Nanobody mutations at the surface of the UPF0102 protein FJW68_04660

A leucine in a loop between a helix and a strand marked the modelled binding site on FJW68_04660, a UPF0102 protein from an Actinomycetota bacterium. The starting nanobody reached this leucine with CDR1, CDR2 and its framework, while CDR3 met the strand. All structures and binding effects described here came from prediction, not from experiment.

Target, possibly one domain of the protein: MIPKKILGKYGEKHACKFLLGNGYKIIENNYRCRYGEIDIIAFKDNIFYFIEVKTRQSKEFGEPEESIDLPKLKKICLAAQHYISCKNLLECDYRFDAISVIVCNNKPAFKHINNIIQ

Starting nanobody: QVQLVESGGGLVQAGGSLRLSCTASGRTSDLFAVAWFRQAPGKERDRVSAITLRNGATWYHDSVKGRFTISRDNAKNTVYLQMNSLKPEDTAVYYCAAAKIPRRNRAESYDYWGQGTQVTVSS

Modelled complex:
Amino acid sequence: MIPKKILGKYGEKHACKFLLGNGYKIIENNYRCRYGEIDIIAFKDNIFYFIEVKTRQSKEFGEPEESIDLPKLKKICLAAQHYISCKNLLECDYRFDAISVIVCNNKPAFKHINNIIQ
Amino acid sequence: QVQLVESGGGLVQAGGSLRLSCTASGRTSDLFAVAWFRQAPGKERDRVSAITLRNGATWYHDSVKGRFTISRDNAKNTVYLQMNSLKPEDTAVYYCAAAKIPRRNRAESYDYWGQGTQVTVSS
Repeated sequence: MIPKKILGKYGEKHACKFLLGNGYKIIENNYRCRYGEIDIIAFKDNIFYFIEVKTRQSKEFGEPEESIDLPKLKKICLAAQHYISCKNLLECDYRFDAISVIVCNNKPAFKHINNIIQ
Repeated sequence: QVQLVESGGGLVQAGGSLRLSCTASGRTSDLFAVAWFRQAPGKERDRVSAITLRNGATWYHDSVKGRFTISRDNAKNTVYLQMNSLKPEDTAVYYCAAAKIPRRNRAESYDYWGQGTQVTVSS
């Protein structure tokens, strides 16, 4: 139905709105470096959040969450390490989260998955 | 798994210098950062300085800024803490710690720890 490129942009836009509505500040979108990329970098309660957005289209809500494969998690972690070093953020606290955006009947539903990198 | 071994501690006069070394062995390629912590008697373990192993970015606690320098030699898997202008307040057991990923900047977020080395600064 919706092209994957359009669906991904939709998901990221709505993930940002979801985060803003939950008290997060959006620091940066689509950070890229030679090691990988981070969809959203957000800040709340003195913690930096490195957030992966996964968007999919589904016929029904409530489906099991998707896992992010290990190579992708490694790239996210390396990109975050680069960001922390380049921005001199070693004194800060960090978390890695995911937001699953499930589009059903052109309506988004959100699942915020804490601590995706152990 | 990673093992960390500290060396270089000892007794020194106030105003003197010491250099601590932390040598890592094992699967060191996945380490994000190394930090030095210290614990004085009756006090909590506090982070003194940190360095990222890939890019060499550094951090210093305000109490040691300008006096301590952290550095790395990746070829030797070793991190150094050069401690100059030492004060009696610097007396503590110093621990080397390493983290695999960015987390909180507190002790419980570090994955590997050395056994500690005593630094004693006499007046």

Residues were numbered sequentially along each chain, not by an antibody scheme. Every mutation was in the nanobody, and each mutant was compared with its parent, the best design up to that point.

(1) F32L/T58K/N105D altered all three CDRs. F32 had rested on target Q81, I84 and L90, T58 had grazed target N88 and L90, and N105 had hydrogen-bonded with target E91 and D93. Predicted binding was essentially unchanged, and the starting design remained the parent. L32 no longer reached L90 and D105 had no steady contact, but new hydrogen bonds from binder D30 and R54 to Q81 may have compensated.

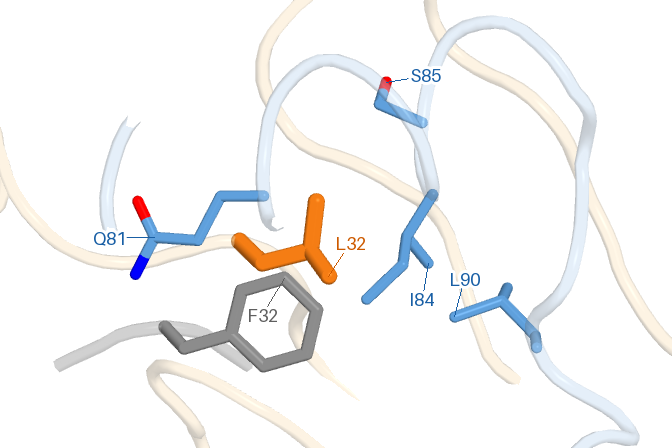
F32L beside target Q81, I84, S85 and L90, with the old side chain gray, the new one orange and target residues blue. Only one of the repeated predictions is pictured each time, with dashes for its possible hydrogen bonds; the text follows the consensus of the predictions, so the two can differ.

(2) T52I replaced a CDR2 threonine that hydrogen-bonded to target S85 and touched target L90. The mutant was far less likely to bind, by the model, and could not be placed with confidence. Isoleucine is larger and lacks the hydroxyl, so crowding or loss of the S85 bond was probably responsible.

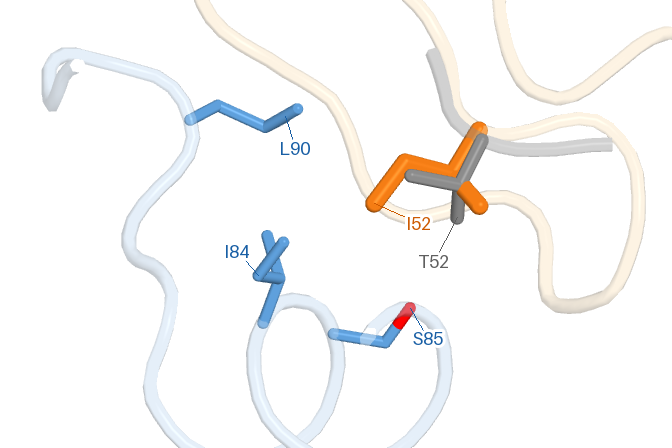
T52I with target I84, S85 and L90.

(3) R54I changed a CDR2 arginine that lay against target Y35. It was predicted to improve binding and became the parent. I54 kept Y35 and added Q81 and H82 on the target helix, suggesting that a branched hydrocarbon fitted this spot better than a long, charged chain. The gain came despite the loss of a salt bridge between binder R104 and target D93.

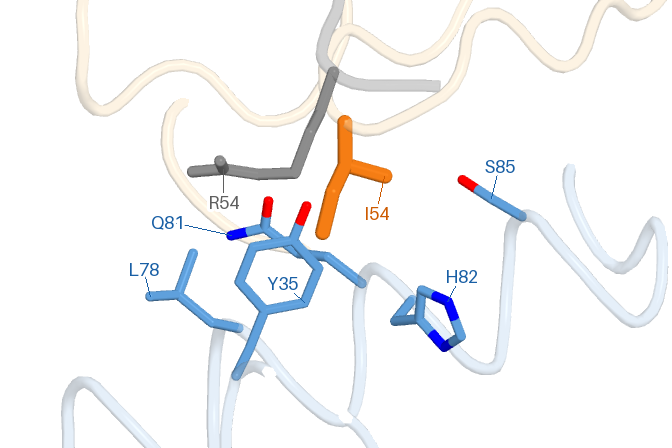
R54I among target Y35, L78, Q81, H82 and S85.

(4) In D30E/T58N/P102K, D30 had formed a salt bridge with target K74, T58 had been marginal, and CDR3 residue P102 had nestled among target Q81, I84, Y94 and F96. This mutant was expected to be a much weaker binder. No reliable complex emerged. Lysine would bring a charge into a largely nonpolar pocket, although its effect was not isolated.

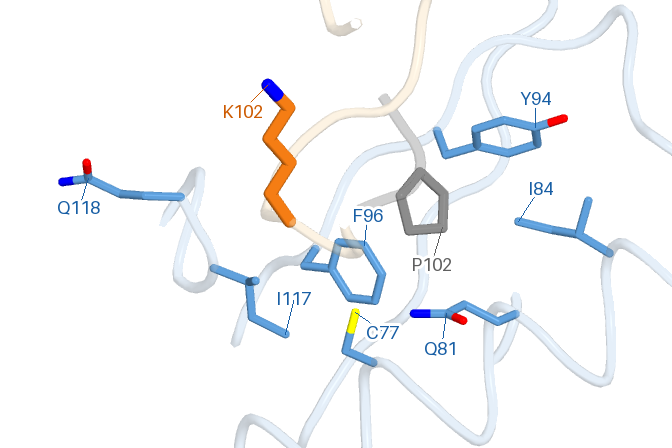
P102K laid onto the earlier design's pose, near target Q81, I84, Y94 and F96.

(5) D30Y/I54V/P102V replaced the partner of target K74, the isoleucine on target Y35, Q81 and H82, and the pocket proline. The result was a far poorer predicted binder, and its pose shifted. Y30 lay against target K74, C77 and I117, but V54 lost H82 and V102 retained only target F96. Framework R47 also lost its hydrogen bond to the target L90 backbone. The tyrosine's contacts apparently could not offset these losses.

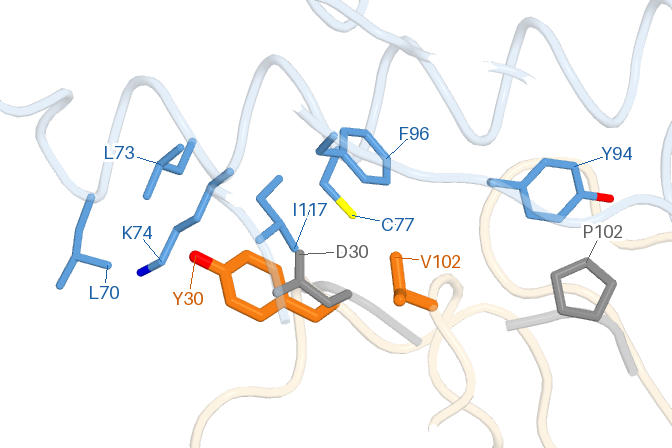
P102V and D30Y near target K74, C77, F96 and I117, with the old binder laid onto the new pose.

(6) A57N/I101R/P102L involved an alanine on target S85, an isoleucine on target C77, I117 and Q118, and again the proline. Together they were predicted to impair binding severely, leaving no trustworthy pose. All three enlarged a side chain already in contact, so crowding was a plausible cause.

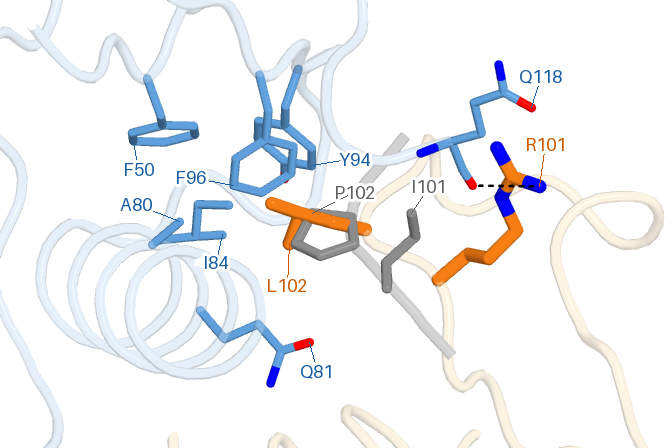
P102L and I101R near target Q81, I84, Y94, F96 and Q118.

(7) F32D/P102S/R103E changed both rings touching target Q81 and I84, along with R103, which paired backbone to backbone with target Y94 and contacted target Q118. The mutant was predicted to bind far more weakly. Its placement was uncertain, perhaps because small polar side chains could not cover I84 as the rings had.

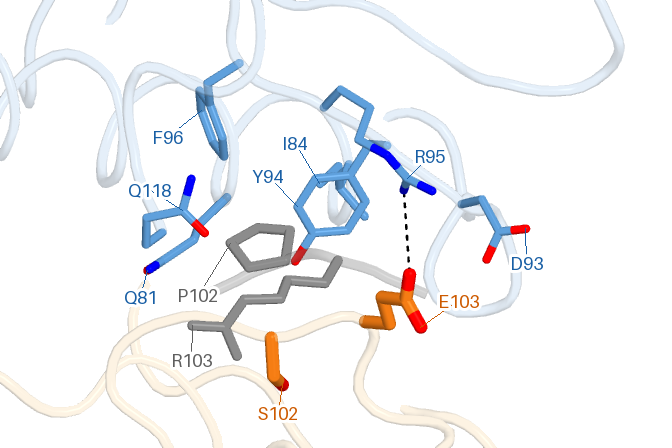
R103E and P102S near target I84, D93, Y94, R95 and F96.

(8) D30E/P102S/R103H left F32 intact while changing the salt bridge partner of target K74, the pocket proline and the arginine beside target Y94. By the model, binding was much less likely, and the nanobody found no convincing position. Proline restrains the backbone as well as filling space, so serine may have loosened CDR3, though it was never tried alone.

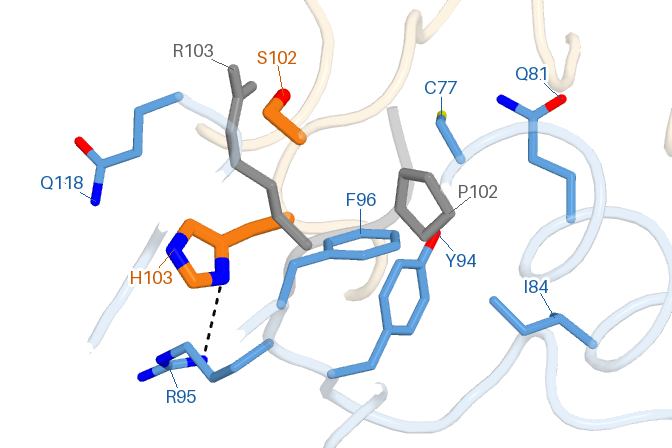
R103H and P102S near target Q81, I84, Y94 and F96.

(9) L53I/K100E/R104Q affected the margins: L53 had no steady contact, K100 brushed target Q81, and R104 leaned on target D93. The mutant was a better predicted binder and became the parent. Contacts were essentially unchanged and did not explain the gain. Removing positive charge may have eased the approach to this lysine-rich target, whose R95 had been close to R104 at the start, but no single mutation could be credited.

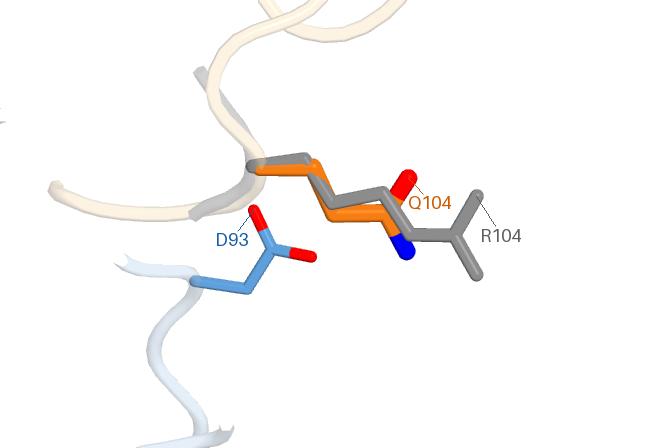
R104Q beside target D93.

(10) T52Y put an aromatic ring where threonine had hydrogen-bonded to target S85 and fitted against S85 and L90. It was predicted to impair binding greatly. No dependable pose was found, suggesting that the hydroxyl of so large a side chain could not stand in for threonine's.

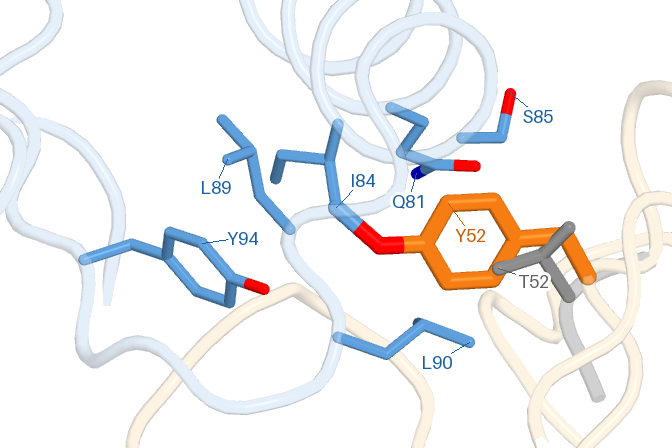
T52Y among target I84, S85, L90 and Y94.

(11) F32L, now alone, replaced the CDR1 ring on target Q81 and I84. The mutant was expected to be a far weaker binder and lacked a credible pose. Leucine may have covered the helix less well. Since mutant 1 had tolerated it, the cost evidently depended on the surrounding sequence.

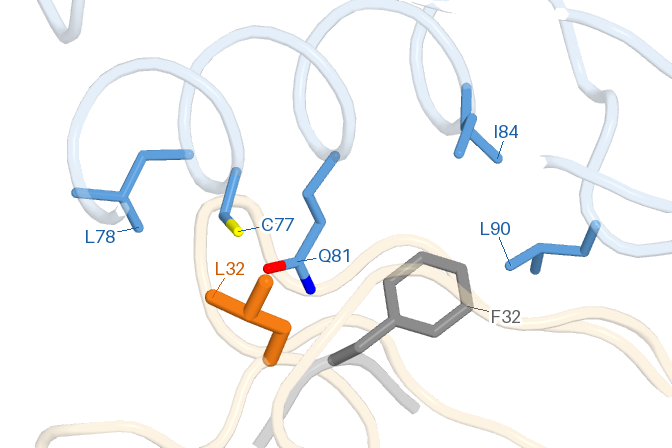
F32L near target Q81, I84 and L90.

(12) E100Q/R103F/N105R lay within CDR3, where E100 skimmed target Q81, R103 paired with the target Y94 backbone, and N105 bonded to target E91 and D93. The model made this mutant much less likely to bind and gave it no firm position. The bulkier residues might have disturbed the loop's alignment with the strand.

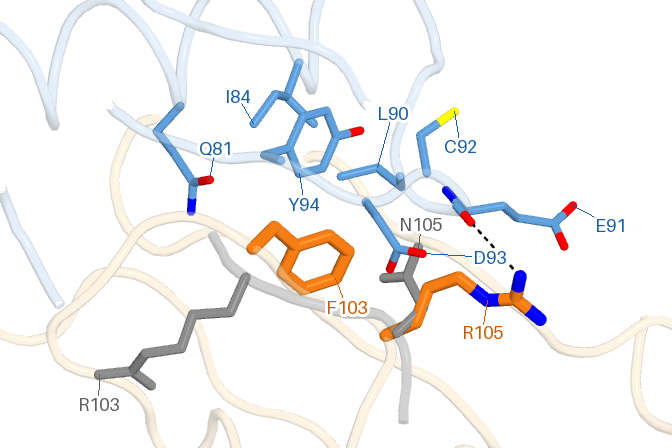
N105R and R103F near target E91, C92, D93 and Y94.

(13) A57N/R103L/Q104P changed residues that met target S85, Y94 and D93, respectively. Much weaker binding was predicted, without a well-defined complex. Proline at 104 could have bent the backbone next to the Y94 pairing, although both accompanying mutations were also at contact positions.

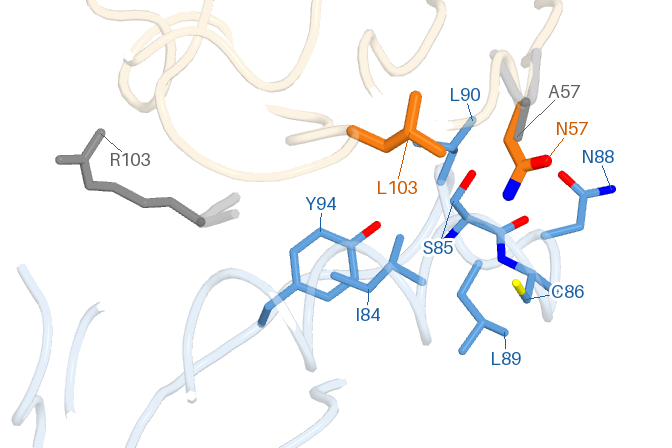
R103L and A57N laid onto the earlier design's pose, near target S85, L90 and Y94.

(14) T52I was repeated in the newer parent, where threonine still bonded to target S85 and touched L90. It was again a far poorer predicted binder. This time a pose was retained: I52 touched both residues but made no hydrogen bond, and binder N105 lost its bond to target D93. Nonpolar contact seemed an inadequate replacement for the small, polar threonine.

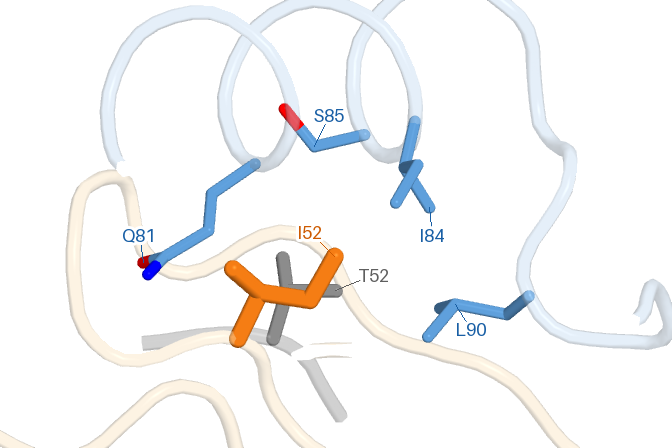
T52I near target Q81, I84, S85 and L90.

(15) I54V/A57L/E100N shortened the side chain on target Y35, Q81 and H82, enlarged the one on target S85, and neutralized one at the fringe of Q81. The combination was predicted to impair binding sharply. With no reliable pose, lost coverage at 54 and crowding at 57 both remained possible explanations.

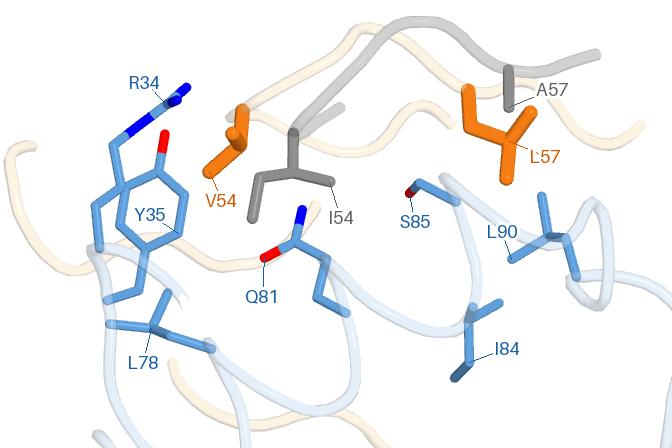
I54V and A57L near target Y35, Q81, S85 and L90.

(16) A50L/N55I/G56N altered lightly engaged CDR2 positions: A50 scarcely reached target L90, N55 only grazed target S85 and C86, and G56 had no steady contact. This mutant was predicted to bind more tightly and became the parent. L50 settled against L90, which binder T52 ceased to touch, and I55 covered S85 and C86, while N56 remained free. The added hydrophobic contact probably helped, though the mutations were not separated.

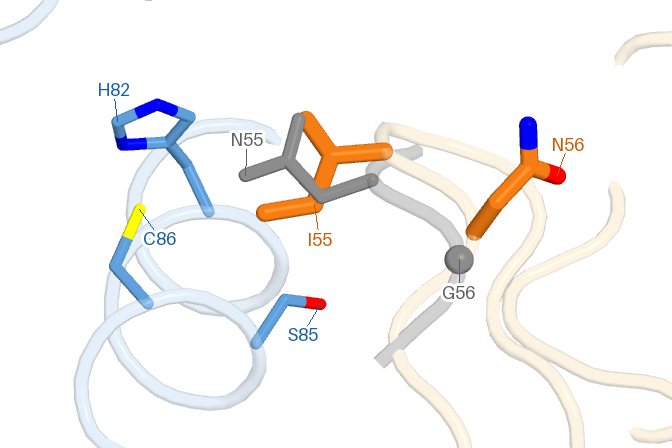
N55I and G56N near target H82, S85 and C86.

(17) I54H/W59M/P102F replaced the isoleucine by target Y35, the pocket proline, and a tryptophan that lay on target L90 and E91 and hydrogen-bonded to E91. The mutant was expected to be a much weaker binder, and its pose was unresolved. Methionine could not supply tryptophan's ring NH, and phenylalanine may have overfilled the pocket.

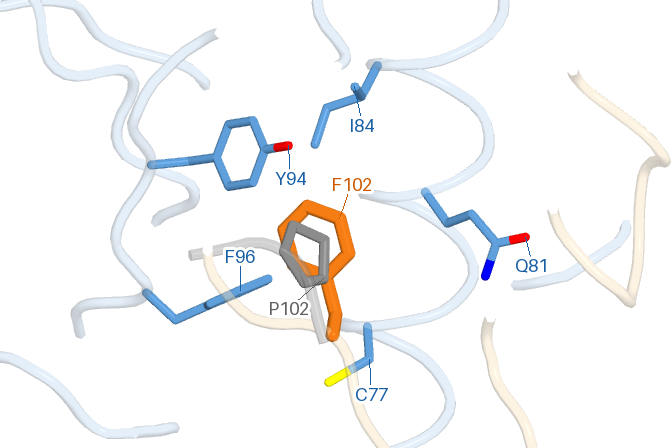
P102F among target C77, Q81, I84, Y94 and F96.

(18) I54R restored the original arginine where isoleucine had touched target Y35, Q81 and H82. It was predicted to bind more weakly. R54 lay against target L78 instead, and binder I55 lost target C86. This reversal supported the inference from mutant 3 that isoleucine fitted here better.

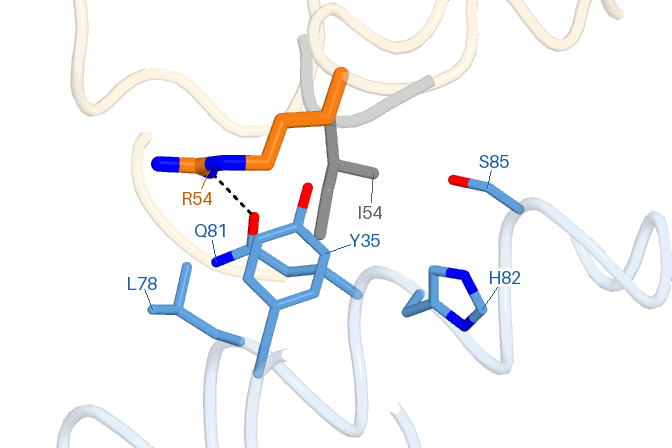
I54R among target Y35, L78, Q81, H82 and S85.

Mutant 16 was the best design overall, carrying A50L/L53I/R54I/N55I/G56N/K100E/R104Q. It had a confidently modelled interface and was a far better predicted binder than the starting nanobody.

Final nanobody: QVQLVESGGGLVQAGGSLRLSCTASGRTSDLFAVAWFRQAPGKERDRVSLITIIINATWYHDSVKGRFTISRDNAKNTVYLQMNSLKPEDTAVYYCAAAEIPRQNRAESYDYWGQGTQVTVSS

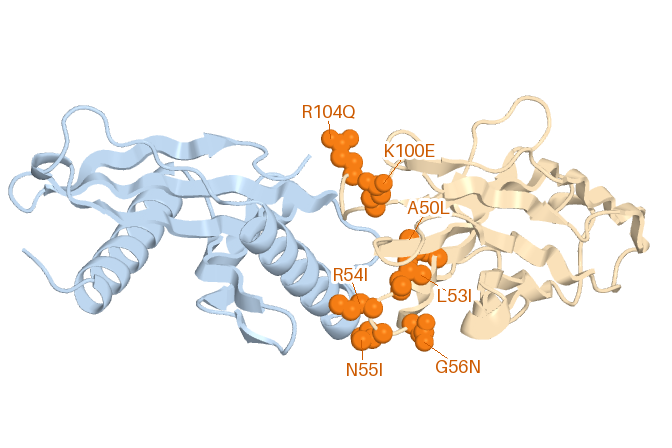
The final complex, with the target pale blue, the binder pale orange and side chains that differ from the start as orange spheres.

The predictions favored nonpolar coverage of the target helix and adjoining loop, combined with specific hydrogen bonds. Single mutations gave the clearest evidence: isoleucine at binder position 54 against target Y35, Q81 and H82, threonine at 52 bonded to target S85, and, depending on context, phenylalanine at 32 over target Q81 and I84. Combined mutations supported aliphatic residues at 50 and 55, against target L90 and S85/C86, and less positive charge at 100 and 104.

The favored design also kept binder D30 paired with target K74, a small A57 on target S85, and R47 and W59 at the target's L90–E91 loop. In CDR3, I101 covered target C77, I117 and Q118, P102 filled the pocket by target I84, Y94 and F96, and R103 and N105 bonded along target E91 to Y94. The predictions argued against larger residues at 52 and arginine at 54. Replacements at 57, 102 and 103 also appeared best avoided, since every mutant containing one was a far poorer predicted binder, although none was tested alone.